Engineer: One lysine on the target has threonine, tryptophan, aspartate, serine and leucine from the antibody gathered around it. What holds this site together?

The target is a DUF3347 domain-containing protein from Flavihumibacter: MAGFSILSVQAQENRNQVLSAYYQLKDALVQGDVKKVAAQAAGFIKEVKQSDLKEINPFKDALLKNAAGMEAGADINGQRKEFAVLSTTMLAFARAAKLDQQAIYVDYCPMKKTYWLSAEKAIKNPYYGATMLSCGSITDTLQ

The starting antibody Fv, numbered sequentially along each chain, is: VH: QVQLVQSGAEVKKPGASVKVSCETSGYTFTKYTISWVRQAPGHGLEWMGWIYPGDGDTNYAQKLQGRVTMTTDTSTSTAYMELRSLRSDDTAVYYCARDGYGRPDLVYWGQGTLVTVSS VL: DIQMTQSPSSVSASVGDRVTITCRASQGIFKFLAWFQHKPGKAPKLLIYAASKLQSGVPSRFSGSGSGTDFTLTISSLQPEDFATYYCQQQFTSTLTFGQGTRLEIK

Computed backbone of the complex, before any changes:
Amino acid sequence: MAGFSILSVQAQENRNQVLSAYYQLKDALVQGDVKKVAAQAAGFIKEVKQSDLKEINPFKDALLKNAAGMEAGADINGQRKEFAVLSTTMLAFARAAKLDQQAIYVDYCPMKKTYWLSAEKAIKNPYYGATMLSCGSITDTLQ
Amino acid sequence: QVQLVQSGAEVKKPGASVKVSCETSGYTFTKYTISWVRQAPGHGLEWMGWIYPGDGDTNYAQKLQGRVTMTTDTSTSTAYMELRSLRSDDTAVYYCARDGYGRPDLVYWGQGTLVTVSS
Amino acid sequence: DIQMTQSPSSVSASVGDRVTITCRASQGIFKFLAWFQHKPGKAPKLLIYAASKLQSGVPSRFSGSGSGTDFTLTISSLQPEDFATYYCQQQFTSTLTFGQGTRLEIK
Repeated sequence: MAGFSILSVQAQENRNQVLSAYYQLKDALVQGDVKKVAAQAAGFIKEVKQSDLKEINPFKDALLKNAAGMEAGADINGQRKEFAVLSTTMLAFARAAKLDQQAIYVDYCPMKKTYWLSAEKAIKNPYYGATMLSCGSITDTLQ
Repeated sequence: QVQLVQSGAEVKKPGASVKVSCETSGYTFTKYTISWVRQAPGHGLEWMGWIYPGDGDTNYAQKLQGRVTMTTDTSTSTAYMELRSLRSDDTAVYYCARDGYGRPDLVYWGQGTLVTVSS
Repeated sequence: DIQMTQSPSSVSASVGDRVTITCRASQGIFKFLAWFQHKPGKAPKLLIYAASKLQSGVPSRFSGSGSGTDFTLTISSLQPEDFATYYCQQQFTSTLTFGQGTRLEIK
């Protein structure tokens, strides 16, 4: 729990816990840890269900479906396939809800022909993890 | 220079299978996906699917699920597309294509392979 | 899958004309759209990527615009070699669907 000092910075930075949970889920995929991915997917599901943003409503069912697939996933490859779809939905949600008060990098994996979102310019590919950690490129930036 | 050279024209009967090859050169085969696209006479371009030779992962058009298989042979830098249970409306020119620089853009194309399905 | 609908299905035009072709996606695809030119007996040729960026070697009379669901290809001054069929392709999801095509014919 981030304590008092984060709240005193106008509460703007605390507002999007779905995006924060998405980044934690992405980082678990970079690590390639099936159990950690399942745990982070459960956390993401919680944040989606708790979100008060009306802009999530068109995306909520899709986000929950793919995250449930990741939570229940038996292996990393199945979890990564669900994450690819989740990421395209997250991009649409991030745009609609204007979550880009801090930069959101739209990264592309040419091997899987799919995207992910990152808070950082550094490429850490969640579809390959250590096998090809730095493979990919930034194709767009929301800010 | 990137080249994609496809196998020659084929004539098949309904119910048969066809396997079209796409031999690549001028780049590292395992770094880029190969997409397959077809065009039936009087129709537009139809994306069929892609394969990533680096790990063999595939993605197929839903219309073709169950009838198409894409494979690769990394020792010969060749991609293959097999279409089974052929029907007359599978008559088409079949193309392989490779992604461009770090994007899904289909920059490099094979010359096309005519597959004719007739009784 | 994302459906891509092009308009018009065909257009008749003269050399020197300005031609505009449109493409509509069934859902938002941001800027992830490409345009291709296809002539009988030849492989398709990439013209425009990322909605508006000109592929290397493509004449500057070709331009693309749009984002979201609505996209446009424009040929500013039609040349004899531009008579072909033009296709848009969405590239936002890994199922890379094409539009149905627009045939550009000499008047």

Analyst: Every structure and outcome here is computed, not measured. That lysine is target Lys113. It forms a salt bridge with heavy Asp99 and a hydrogen bond with heavy Thr33, while heavy Trp50, light Ser94 and light Leu96 lie against it. Next door, target Lys112 pairs with heavy Asp55 and Asp57. The light chain covers target Tyr115 and a helix bearing Thr88, Leu91, Ala92 and Arg95. This design is the current lead.

Engineer: Would light F30Y with light F32H leave binding unaffected?

Analyst: No, predicted binding drops sharply. Light Phe30 rests on target Leu91, Ala92 and Arg95. Tyrosine keeps Arg95 but trades the hydrophobic pair for a hydrogen bond to Asp140. Light His32 stays against target Tyr115 and adds a hydrogen bond, while light Lys31 lets go of target Thr139 and Asp140. The new polar bonds apparently don't repay the losses, though neither mutation can be blamed alone.

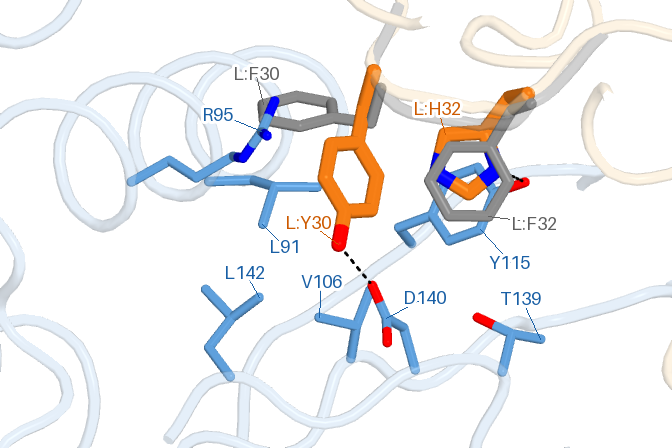
Light F30Y and F32H near target Leu91, Arg95, Tyr115 and Asp140, with old side chains gray, new ones orange and target residues blue. These views use one predicted model apiece and draw its polar contacts as dashes; the text goes by what most predictions agree on, which may be fewer bonds.

Engineer: How should heavy D57Q rank against the current lead?

Analyst: Far below it in predicted binding. Heavy Asp57, in CDR-H2, forms salt bridges with target Lys81 and Lys112. Glutamine is longer and uncharged, and the variant has no reliable docking arrangement. Negative charge beside those lysines probably helps anchor the loop.

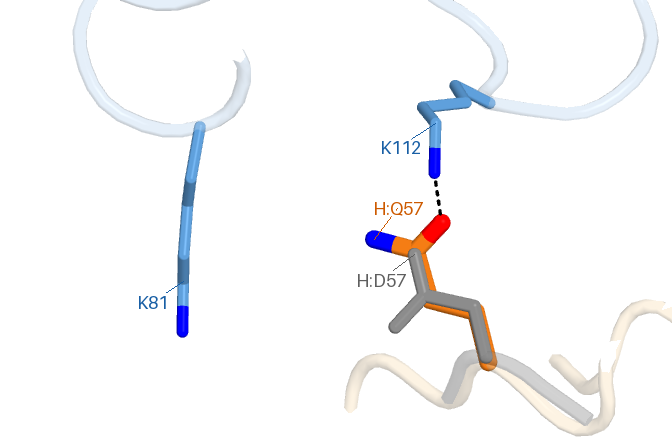
Heavy D57Q with target Lys81 and Lys112.

Engineer: Gain, loss or no change from light F32I with light S94D?

Analyst: A large predicted loss. Light Ile32 still contacts target Tyr115, but light Lys31 again parts from target Thr139 and Asp140. In CDR-L3, Ser94 sits against target Lys113, whereas aspartate only grazes Lys112 and Lys113. An acid placed near lysines doesn't necessarily pair with them. Either mutation could be responsible.

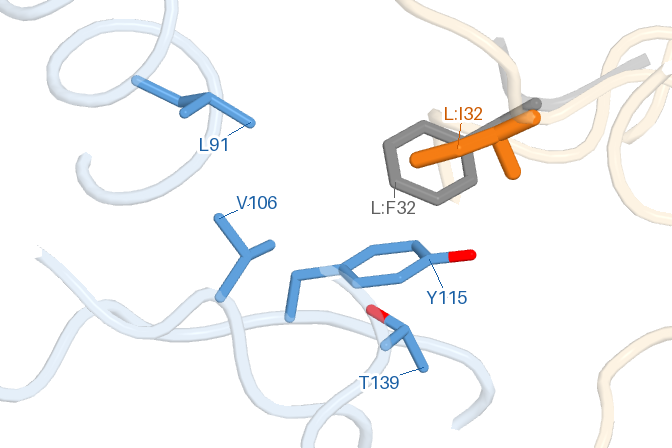
Light F32I with target Leu91, Val106, Tyr115 and Thr139.

Engineer: Is heavy R103G with light F30N expected to enhance or reduce affinity?

Analyst: It is expected to reduce it greatly. Heavy Arg103, in CDR-H3, only brushes target Tyr108, while light Phe30 covers the helix at Leu91 and Ala92. The variant's placement is too uncertain to read contacts from. Asparagine may be too small and polar for that patch, or glycine may loosen the heavy loop.

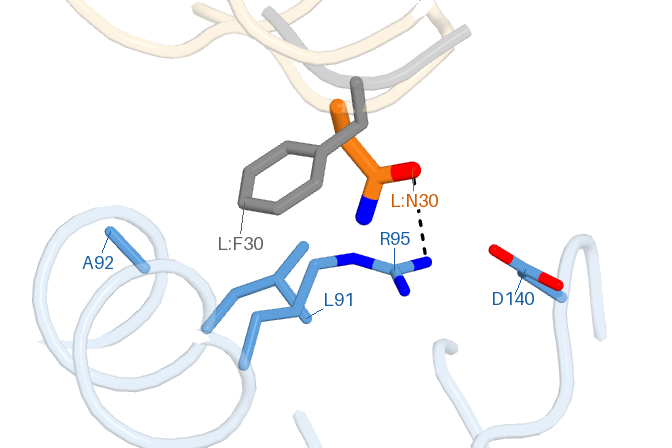
Light F30N with target Leu91, Ala92, Arg95 and Asp140.

Engineer: Does heavy R103E make the association less stable?

Analyst: Yes, the modelled association is less stable. Glutamate makes no lasting contact, and the interface shifts. Heavy Pro104 leaves target Tyr108, and heavy Thr33 gives up its hydrogen bond to Lys113 and its packing on Met111, bonding to the Met111 backbone instead. Heavy Tyr101 reaches target Pro110 and heavy Asp99 settles against Lys113, without making up the difference. The arginine may matter through how it positions its neighbours.

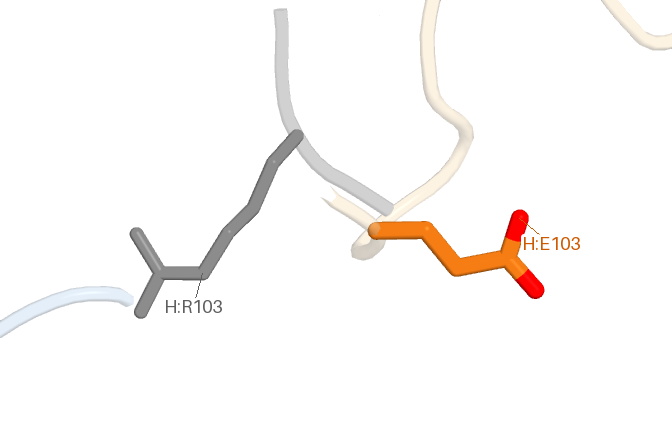
Heavy R103E, with the earlier binder superposed on the new pose.

Engineer: Is it true that heavy D57S would leave binding unaffected?

Analyst: No, predicted binding falls. Serine offers a hydrogen bond to target Lys112 in place of aspartate's salt bridges to Lys81 and Lys112. It costs less than glutamine, but both neutral replacements lose, which suggests the charge itself matters.

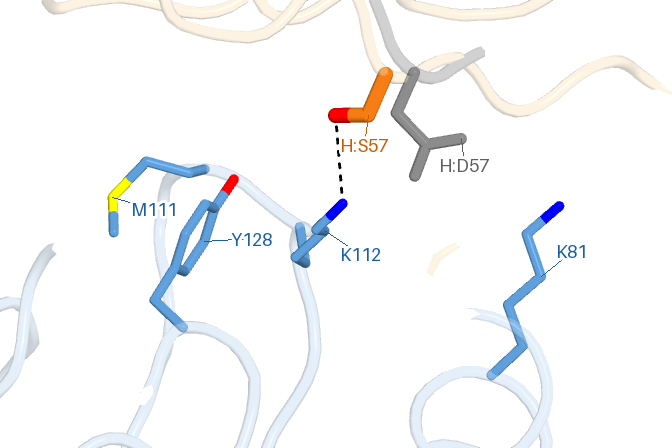
Heavy D57S with target Lys81, Met111, Lys112 and Tyr128.

Engineer: Where does light F32W rank against the current lead?

Analyst: About level in predicted binding, so it isn't kept. The larger ring lies on target Thr139 instead of Tyr115. Light Lys31 loses target Thr139 and Asp140, and heavy Pro104 loses Tyr108. In exchange, heavy Arg103 meets target Tyr108 and hydrogen-bonds to Tyr115, and heavy Asp105 forms a salt bridge with Lys113. These changes seem to cancel, so losing the light Lys31 contacts need not be costly overall.

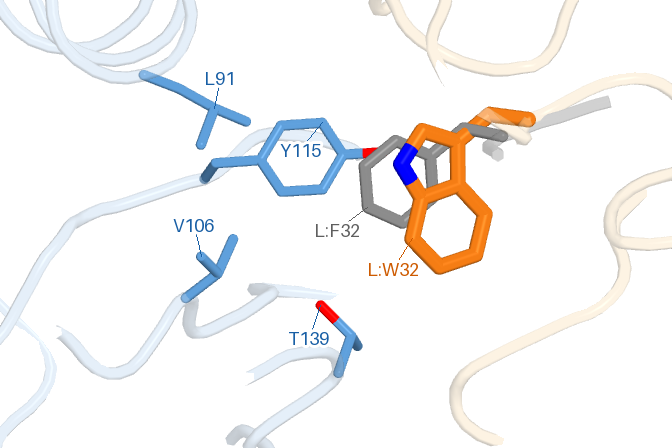
Light F32W with target Leu91, Val106, Tyr115 and Thr139.

Engineer: Gain, loss or no change from light Q91R?

Analyst: A heavy loss, by prediction. Light Gln91, in CDR-L3, hydrogen-bonds to target Tyr115 through its own backbone. Arginine could in principle do the same, yet no dependable pose emerges. A long, positive side chain may crowd the interface or repel nearby target Lys113.

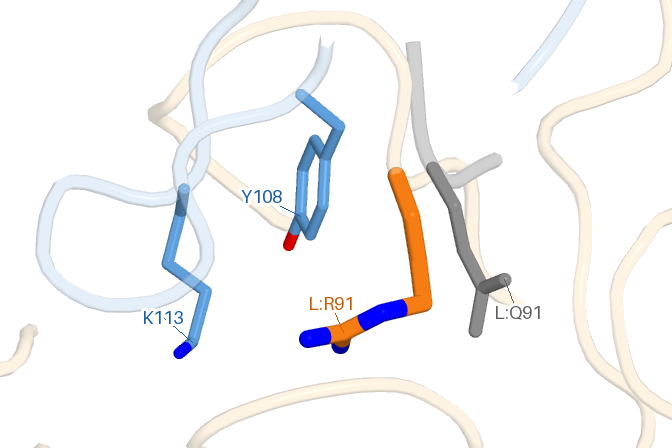
Light Q91R with target Tyr108 and Lys113.

Engineer: Should heavy T33I be affinity-enhancing or affinity-reducing?

Analyst: It is expected to be strongly reducing. Heavy Thr33, in CDR-H1, nestles against target Met111 and Lys113 and hydrogen-bonds to the lysine. With isoleucine, the complex can't be placed with confidence. The branched shape remains, but a larger hydrocarbon group replaces the hydroxyl, which probably suits a charged neighbour poorly.

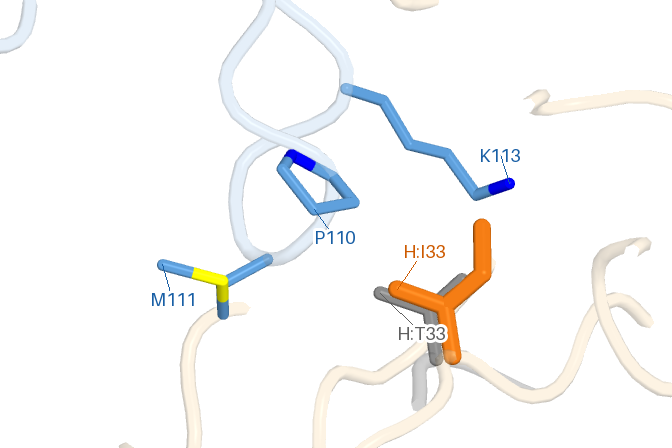
Heavy T33I superposed on the earlier design's pose, with target Pro110, Met111 and Lys113.

Engineer: Does heavy R103T with light F32N destabilize the association?

Analyst: Yes, it is predicted to be much less stable. The mutations remove the arginine that skims target Tyr108 and the ring that leans on Tyr115, and the resulting pose is too doubtful to interpret. Lost aromatic surface and a disturbed CDR-H3 are both plausible causes. The starting design remains the current lead.

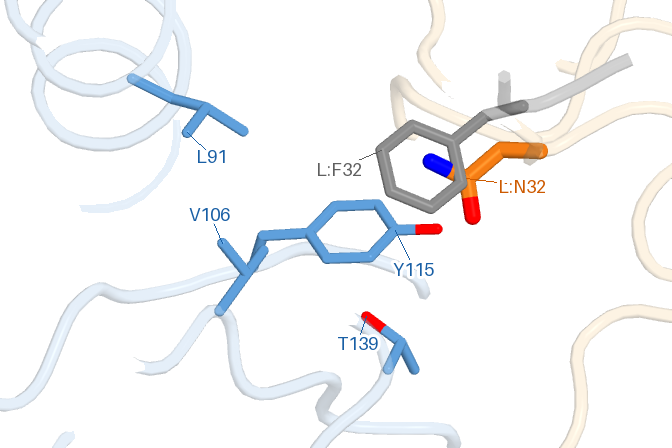
Light F32N with target Leu91, Val106, Tyr115 and Thr139.

Engineer: Would heavy G100A leave binding as it is?

Analyst: No, predicted binding rises, and this becomes the current lead. Neither glycine nor alanine at this CDR-H3 position holds a contact with the target, and heavy Tyr52 even loses its packing on target Tyr128. The contacts don't explain the gain. Alanine allows fewer backbone conformations than glycine, so it may steady the loop.

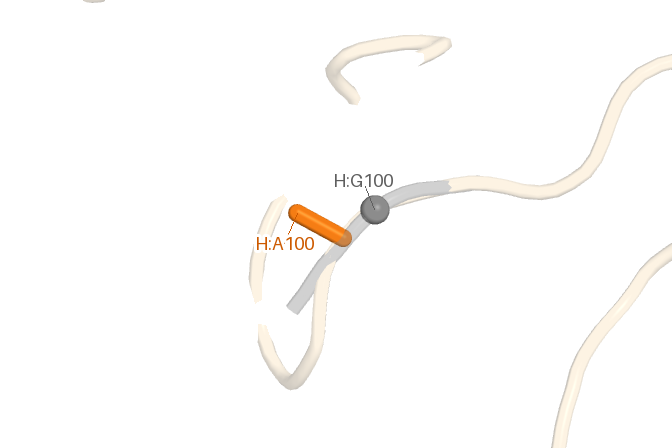
Heavy G100A in close-up.

Engineer: On that background, how does light Q91V rank?

Analyst: Below the current lead in predicted binding, so glutamine stays. Valine preserves the backbone hydrogen bond to target Tyr115, leaving no lost contact to account for the drop. Since arginine also loses here, glutamine's size and neutral polarity may help support the surrounding loops.

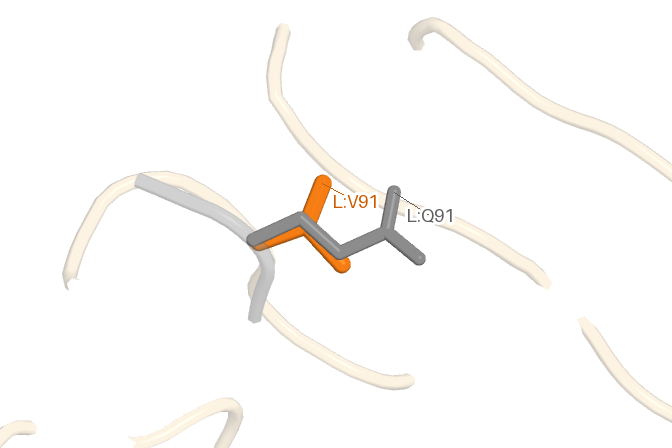
Light Q91V in close-up.

Engineer: Gain, loss or no change from light F32Y with light F92L?

Analyst: A predicted gain, and both join heavy G100A in the current lead. Light Tyr32 keeps a ring against target Tyr115 and adds a hydrogen bond to Thr139. Light Phe92 touches target Thr88, Leu91 and Tyr115 in the previous lead, and the smaller leucine retains Thr88 and Tyr115. Adding a hydroxyl without giving up the ring's packing is a plausible benefit, but the pair's contributions can't be separated.

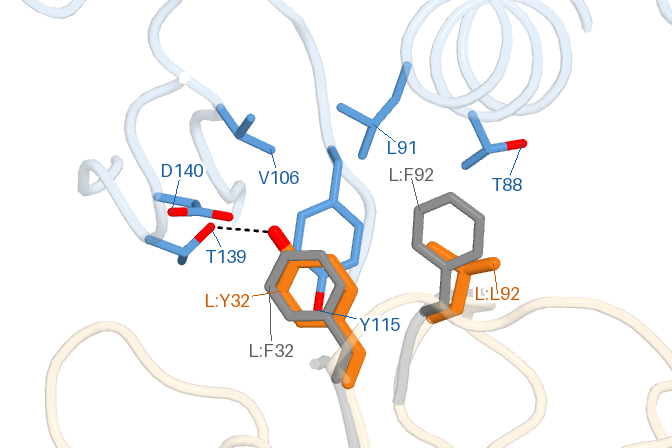
Light F32Y and F92L with target Thr88, Leu91, Tyr115 and Thr139.

Engineer: Is heavy G102L expected to enhance or reduce affinity?

Analyst: It is expected to enhance it, and it is kept. In the current lead, heavy Gly102 hydrogen-bonds through its backbone to target Ser137. Leucine preserves that bond and lays its side chain across target Gly136 and Ser137. A target glycine leaves the backbone exposed, so leucine probably fills space that was going unused.

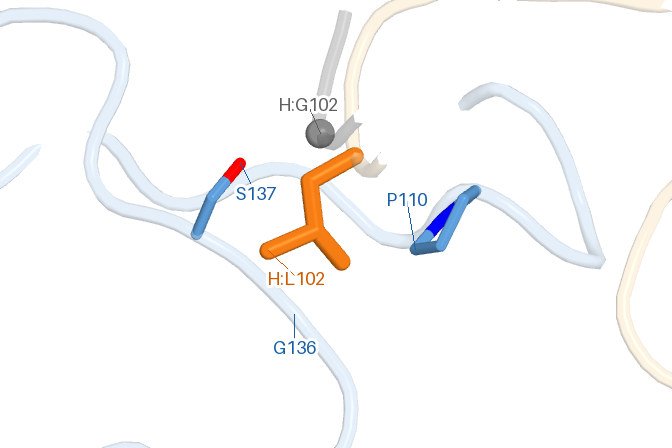
Heavy G102L with target Pro110, Gly136 and Ser137.

Engineer: Which design comes out best overall?

Analyst: The one combining heavy G100A and G102L with light F32Y and F92L. Its predicted binding is far better than the start's, and its interface is modelled with confidence.

Its sequence is: VH: QVQLVQSGAEVKKPGASVKVSCETSGYTFTKYTISWVRQAPGHGLEWMGWIYPGDGDTNYAQKLQGRVTMTTDTSTSTAYMELRSLRSDDTAVYYCARDAYLRPDLVYWGQGTLVTVSS VL: DIQMTQSPSSVSASVGDRVTITCRASQGIFKYLAWFQHKPGKAPKLLIYAASKLQSGVPSRFSGSGSGTDFTLTISSLQPEDFATYYCQQQLTSTLTFGQGTRLEIK

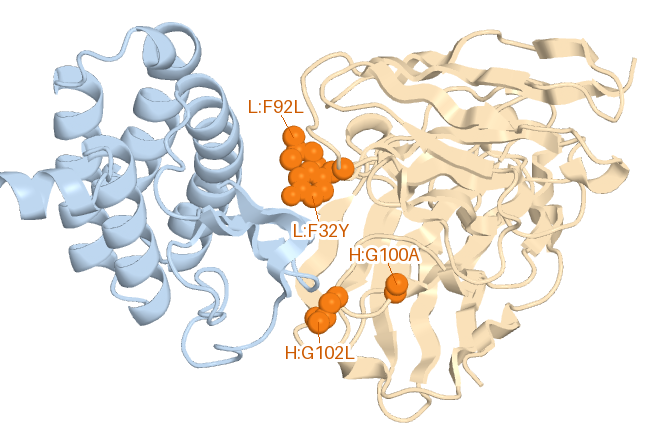
The final complex, with the target pale blue, the binder pale orange and side chains that differ from the start as orange spheres.

Engineer: What does this target want from a binder?

Analyst: The predictions favor polar and acidic partners for its lysines. That means a small hydroxyl side chain at heavy 33 and aspartate at heavy 99 for target Lys113, and aspartate at heavy 57 for Lys112, with heavy Trp50 lying against both lysines.

On the light chain, they favor phenylalanine at 30 over the target helix, glutamine at 91, and a large aromatic at 32, with tyrosine bridging target Tyr115 and Thr139 when paired with leucine at 92. In heavy CDR-H3, they favor alanine at 100, leucine at 102 over target Gly136 and Ser137, and keeping Arg103.

They argue against neutralizing heavy 57, putting a bulkier hydrophobe at heavy 33, reversing the charge at heavy 103, or placing arginine or valine at light 91. More polar residues at light 30, smaller ones at light 32 and aspartate at light 94 also look unfavorable, though those appear only in paired mutations.